# Side-chain replacements in a minibinder against a Tepidiforma chaperone

The target is a flagellar biosynthesis/type III secretory pathway chaperone from Tepidiforma: MNAAELGRILDLLAEEERLLGTLVTLALEEQRALIASDYPRIEVVSQRMLETVHAIEAREAERVNLVRAIAPGCETLDDLAALADNLGVTGFGETRDRLLERARELREAQEANARLVLAALRLRDRWAAILAGHLSPTYGPAGQTTLQEGSGFVSRSA

The starting design is a 64-residue minibinder: MNLEGLSREEQVEVLLQALEDSKATLREAVDAQREIYPALKRLFRDLGGDDEADAFNIDFSPAD

Backbone model:
């Protein structure tokens, strides 16, 4: 193991941090699009997020393979940082801290987006059922249709 | 699409199709999130953050 190989691992980690920052930005953009019901934007952002995570995984795979080849006893970044300090390669601790910050930001945005997406899906199912009933209206005992119930339907979004 | 000039049945069918299109988009968003989750969990574990990796749980099981 030498300083150049450790420098390459650090460069891969820096790329992963940059890509995570991009992914956080996209997740927040998706959150805004979900709130605004901007479905063309949701579609574009979701595709970019997928591309970005694939790019992260590519860097991760290269880094993991390199670490296995040159430092097989290292299971975590902390293990690797300790070895790097002994060889005078600095920056692993700072890069780890930035990566953790990005990962926490992404977790929070993803948790919010998951709740928004699932709520939006449930709402769509409810409206689809209502509208499908309208295509095949049934006469109630008084000849009513569901859509004639007035103000009650105004508040159905709850 | 302009709904004026359509029968009520045609208007409902257009709206039903729009709902199905939006659901497809939302399911794509779920699929992307499902791919992000394991990558992020591995990253937390690699960074020495086992507590954060174990706490990172998102339920992506939408109702069918």
């Amino acid at each position: 193991m030498n300083a150049a190989e450790l420098g390459r691992i650090l460069d891969l980690l820096a790329e992963e941090e940059r890509l995570l920052g991009t992914l956080v930005t996209l997740a927040l953009e998706e959150q805004r699009a979900l709130i605004a019901s901007d479905y063309p934007r949701i579609e574009v952002v979701s595709q970019r997020m997928l591309e970005t995570v694939h790019a992260i995984e590519a860097r991760e795979a290269e880094r993991v393979n390199l670490v296995r080849a040159i430092a097989p006893g290292c299971e975590t970044l902390d293990d690797l940082a300790a070895l790097a300090d002994n060889l005078g390669v600095t920056g692993f601790g700072e890069t780890r801290d930035r990566l953790l910050e990005r990962a926490r930001e992404l977790r929070e945005a993803q948790e919010a987006n998951a709740r928004l997406v699932l709520a939006a899906l449930r709402l769509r199912d409810r409206w689809a059922a209502i509208l499908a009933g309208h295509l095949s209206p049934t006469y109630g005992p008084a000849g009513q249709t569901t859509l004639q119930e007035g103000s009650g339907f105004v508040s159905r979004s709850a | 699409m302009n709904l004026e000039g359509l029968s009520r049945e045609e208007q409902v069918e257009v709206l039903l199709q729009a709902l199905e299109d939006s659901k497809a988009t939302l399911r794509e968003a779920v699929d992307a999130q499902r791919e992000i989750y394991p990558a992020l969990k591995r990253l937390f574990r690699d960074l020495g953050g086992d507590d954060e990796a174990d706490a990172f749980n998102i339920d992506f099981s939408p109702a069918d």

The site is largely helical. The binder's long first helix runs from target L131 and L135, past Y39 and V117, to L99 and L100, and a second helix and a loop lie against target R104 to A114. All structures and outcomes here come from computation, and none has been measured. Each mutant is compared with the parent, the best design up to that point.

## 1. E52→N

Binder E52, in the second helix, forms a salt bridge with target R104. The replacement is predicted to be neutral for binding, and the parent stands. N52 loses the bridge and only grazes target R107, so this charge pair seems dispensable.

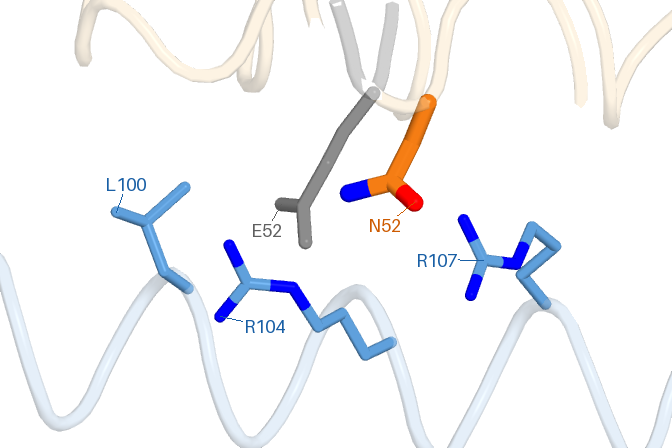
E52→N near target R104 and R107, with the old side chain gray, the new one orange and target residues blue. In every panel, a dashed line is a polar contact in that particular model; only those that persist from model to model count as bonds in the text.

## 2. L47→E and E52→K

Binder L47 packs against target R96, L99 and L100, while E52 pairs with target R104. Carrying both replacements, the binder is predicted to be impaired in binding, and neither is kept. E47 turns to target L77, hydrogen bonding to its backbone, and K52 rests on target L100. Removing leucine from a nonpolar patch may be costly, but so may placing lysine near an arginine.

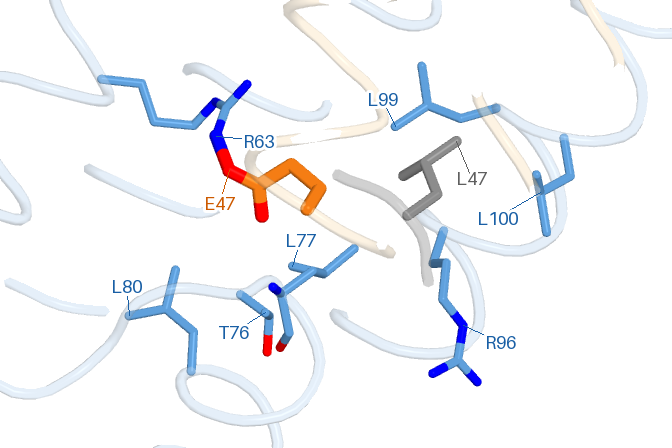
L47→E among target L77, R96, L99 and L100.

## 3. E35→K

Binder E35 lies on target L50 and hydrogen bonds to H54. According to the prediction, the mutant binds no differently from the parent, which is retained. K35 loses the hydrogen bond but still covers L50, suggesting that the side chain's carbon stem matters more than its charge.

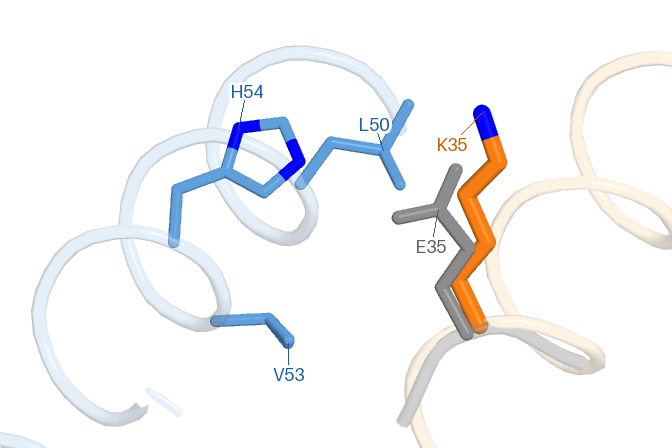
E35→K beside target L50 and H54.

## 4. R42→I

Binder R42 forms salt bridges with target E57 and E60. The mutant is expected to bind about as well as the parent, and is set aside. I42 merely leans on E60. The bridges may be worth little, since water competes for charged groups.

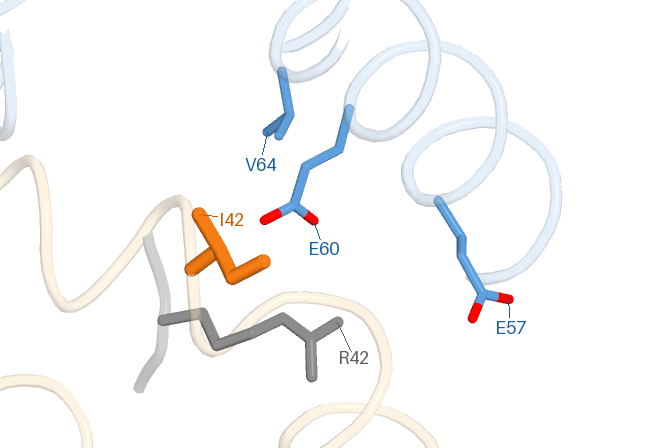
R42→I near target E57 and E60.

## 5. L16→S

Binder L16, early in the first helix, contacts target A128 and L131. Under this replacement, predicted binding is unaffected, and the parent stays. The small, polar S16 scarcely reaches L131, so the leucine's packing appears to add little.

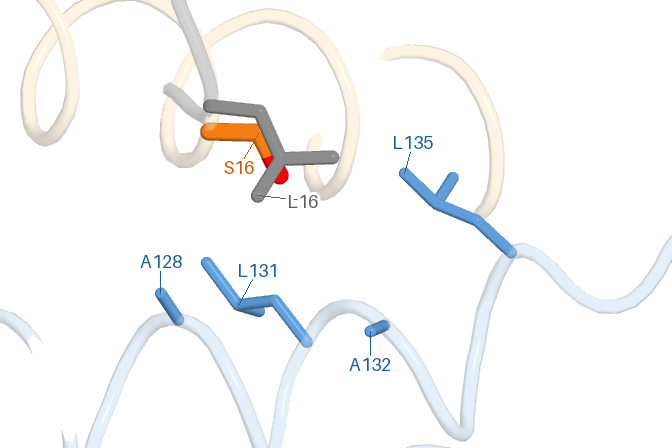
L16→S opposite target A128 and L131.

## 6. E13→D

Binder E13 rests against target L135. After the replacement, the binder is expected to bind as before, and the parent is unchanged. D13, one methylene shorter, makes no lasting contact with the target, which suggests that the original contact is peripheral.

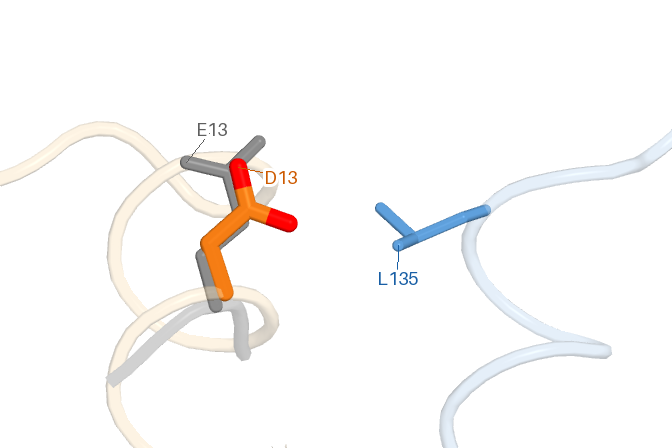
E13→D beside target L135.

## 7. L26→F

Binder L26 sits among target Y39, V117, A120 and L121. The replacement is predicted to be neutral for binding and is not adopted. F26 keeps these neighbours and also reaches target L34, I42 and R124, while binder V30 loses target V117. The pocket seems to accept a ring without rewarding it.

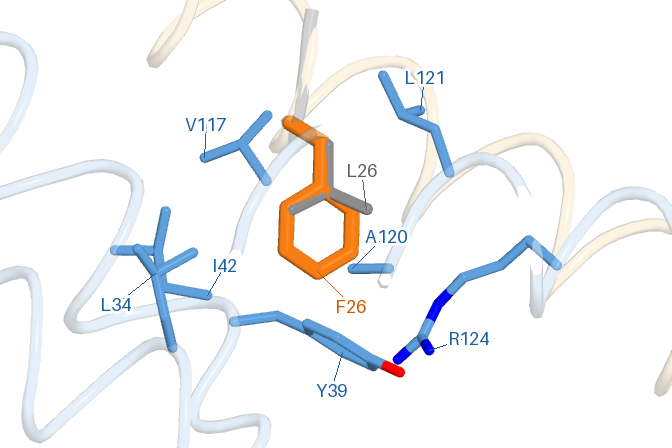
L26→F among target L34, Y39, I42, V117, A120, L121 and R124.

## 8. L40→I

Binder L40 packs against target A103 and L106. Carrying isoleucine, the binder is unchanged in predicted binding, so leucine stays. I40 holds L106 but loses A103. An isomer of the same size and nonpolar character is apparently an adequate substitute.

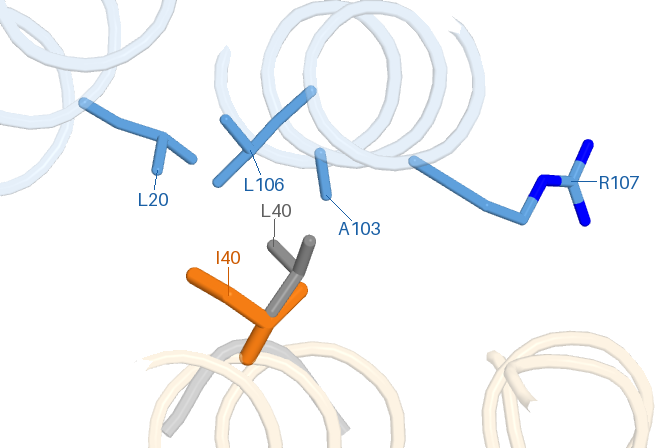
L40→I near target A103 and L106.

## 9. E35→D and L40→F

Binder E35 contacts target L50 and H54, and L40 contacts target A103 and L106. According to the prediction, this mutant binds worse than the parent, and it is dropped. D35 hardly reaches L50, and F40 retains only A103. A short stem at 35 or an ill-fitting ring at 40 could be responsible.

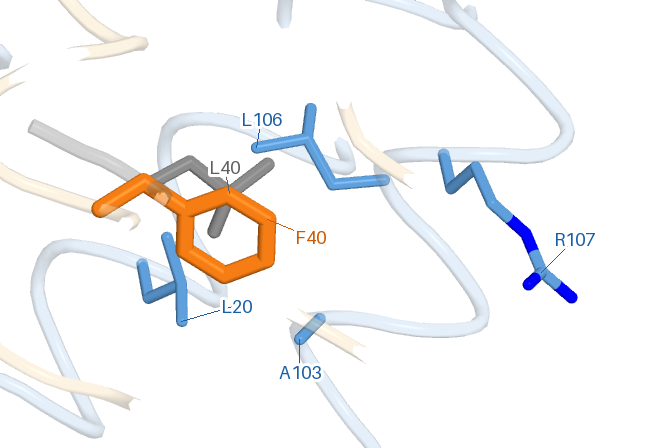
L40→F near target L20, A103, L106 and R107.

## 10. E28→K

Binder E28, midway along the first helix, lies close to the likewise negative target E43. The mutant is expected to bind more tightly than the parent, and it becomes the new parent. K28 forms a salt bridge with E43. The likely reason for the gain is that one replacement both removes a repulsion and supplies an attraction.

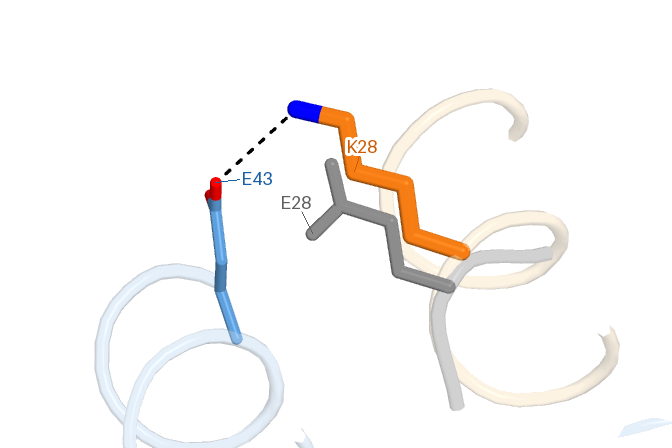
E28→K beside target E43.

## 11. L15→N

Binder L15 touches target L131. Under the replacement, computed binding is unaffected, and the parent is kept. The polar N15 only brushes L131, again suggesting that this end of the helix contributes little.

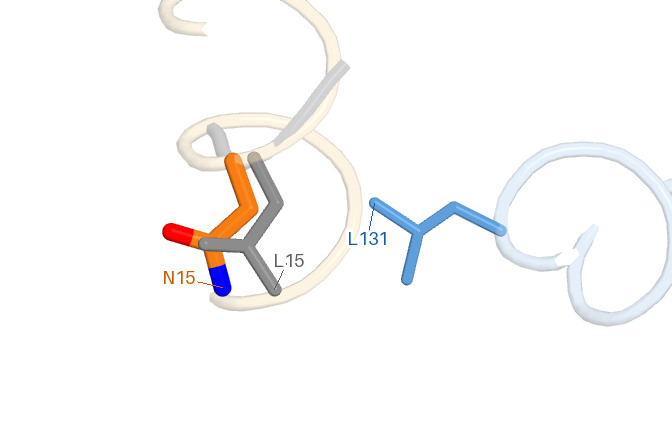
L15→N beside target L131.

## 12. L16→G

Binder L16 lies against target A128 and L131. After the replacement, the binder is predicted to bind as before, and the parent stands. G16 makes almost no contact, and binder L15 also loses target L131. Together with the serine mutant, this implies that position 16 needs no large side chain.

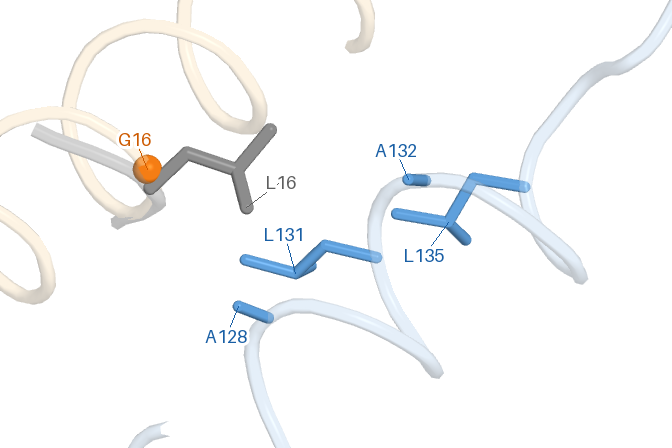
L16→G opposite target A128 and L131.

## 13. A39→Q and I58→L

Binder A39 touches target E57, and I58, in the terminal loop, packs against target R107, Q110 and E111. The pair is predicted to be detrimental to binding and is discarded. The binder shifts: Q39 meets target I56 and hydrogen bonds to E60, L58 moves to target A114, and binder E35 approaches the like charge of target E57. Either replacement might disturb the fit.

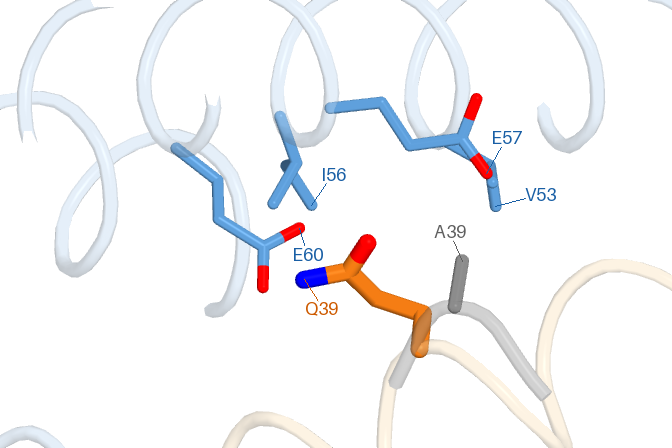
A39→Q near target I56, E57 and E60.

## 14. A29→S and D46→L

Binder A29 makes only faint contact with target E30, I42 and S46, while D46 sits near the like charge of target E60. Carrying both replacements, the binder is predicted to be improved in binding, and this mutant becomes the parent. It settles into a shifted position where S29 hydrogen bonds to target E30. L46 packs against target T76 and L77, with a backbone-to-backbone hydrogen bond to L77. The polar bond, the packing and the relief of repulsion may all help, but their shares cannot be separated.

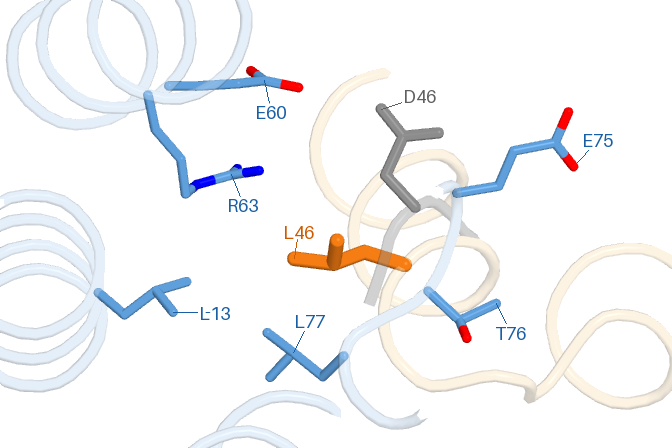
D46→L near target E60, T76 and L77.

## 15. A32→E and F44→Q

Binder A32 touches target S46, and F44 lies across target L100, A103, R104 and R107. According to the prediction, the mutant binds worse than the parent, so neither replacement is kept. E32 reaches target M49 but brings its negative charge near target E30, and Q44 gives up nearly all of the ring's packing. Either could explain the loss.

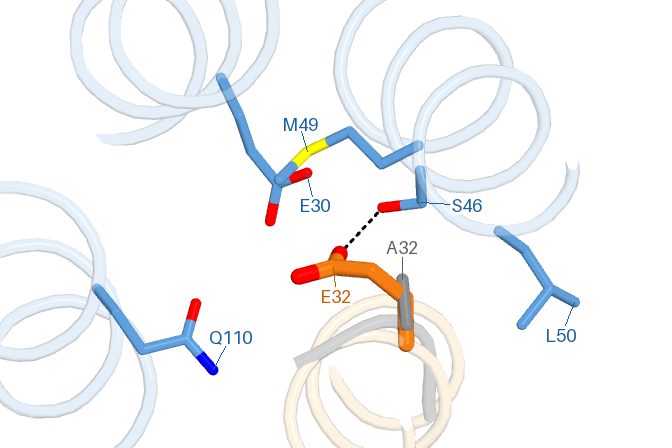
A32→E near target E30, S46 and M49.

## 16. E13→D and L47→E

Binder E13 touches target L135, and L47 now nestles among target L77, R96, L99 and L100. The mutant is expected to bind far less tightly than the parent, and is rejected. D13 just grazes L135, and E47 has no stable contact with the target. Since E13→D alone appears neutral in an earlier parent, the likelier cause is exchanging the leucine for a charged group that prefers water.

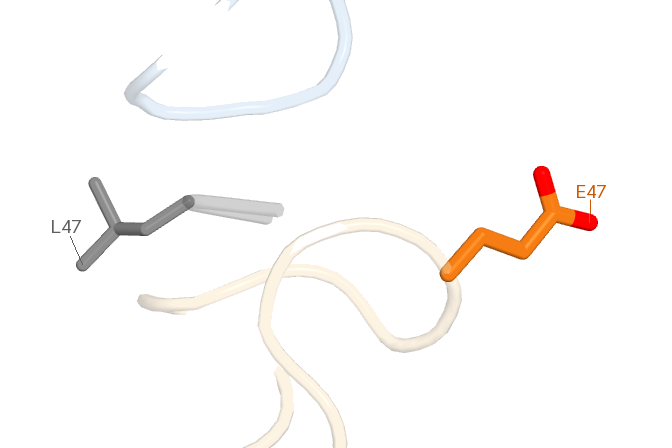
L47→E, with the old binder superimposed on the new pose and no target residue near enough to draw.

## 17. E9→R

Binder E9, near the start of the first helix, rests on target L135. Under the replacement, predicted binding is unaffected, and the parent remains. R9 lies on the same leucine, so the sign of the charge seems unimportant here.

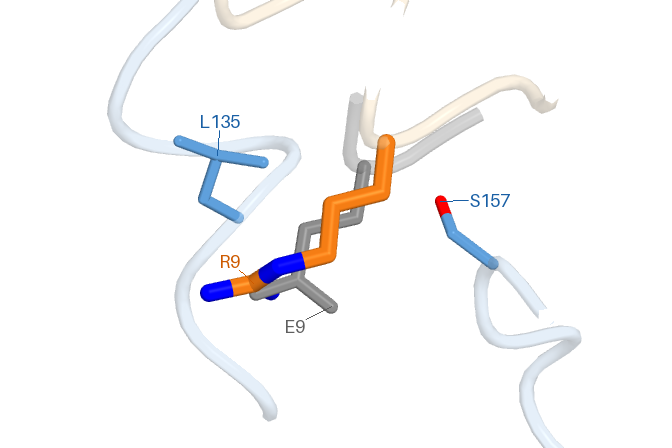
E9→R beside target L135.

## 18. L47→H

Binder L47 packs against target L77, R96, L99 and L100. After the replacement, the binder is predicted to bind more loosely, and leucine is retained. H47 keeps R96 and L100 but loses L77 and L99. This single replacement agrees with both glutamate mutants: a polar side chain seems to fill this largely nonpolar pocket poorly.

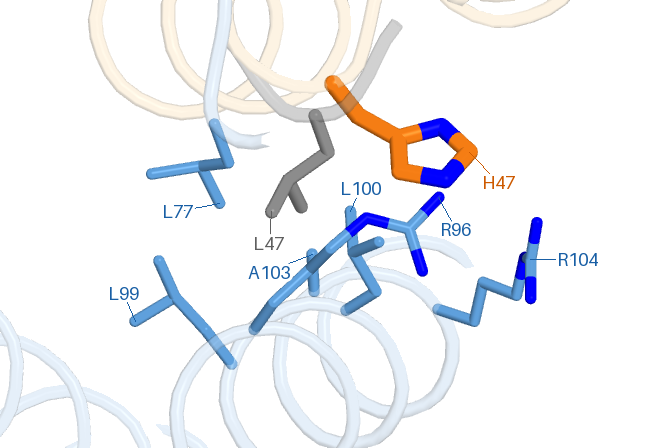
L47→H among target L77, R96, L99 and L100.

## The resulting design

The best design overall is mutant 14, which carries E28→K, A29→S and D46→L: MNLEGLSREEQVEVLLQALEDSKATLRKSVDAQREIYPALKRLFRLLGGDDEADAFNIDFSPAD

It is predicted to bind far better than the starting design, and its interface is modelled with confidence.

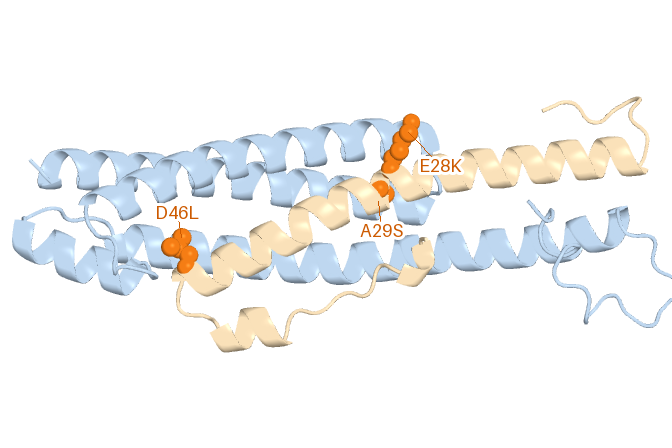
The final complex, with the target pale blue, the binder pale orange and the side chains that differ from the start as orange spheres.

## What the target asks of a binder

The predictions favor a long helix anchored by leucine at binder position 47, against target L77, L99 and L100. Beside it they favor leucine at 46 on target T76 and L77, together with serine at 29 facing target E30, though these are tested only as a pair. Position 28 is best served by a positive side chain opposite target E43.

Nonpolar residues carry much of the remaining modelled interface: leucine or phenylalanine at binder position 26, leucine or isoleucine at 40, the untested I36, and F44, whose importance is suggested only by a double mutant. Positions 9, 13, 15 and 16 tolerate the replacements tried, and the salt bridges from 42 and 52 can each be lost at little predicted cost.

The predictions argue most clearly against a polar or charged residue at binder position 47 and an acid at 28. With less certainty, they also discourage an acid at 32 or 46, a shorter side chain at 35, a ring at 40, and glutamine at 39 combined with leucine at 58.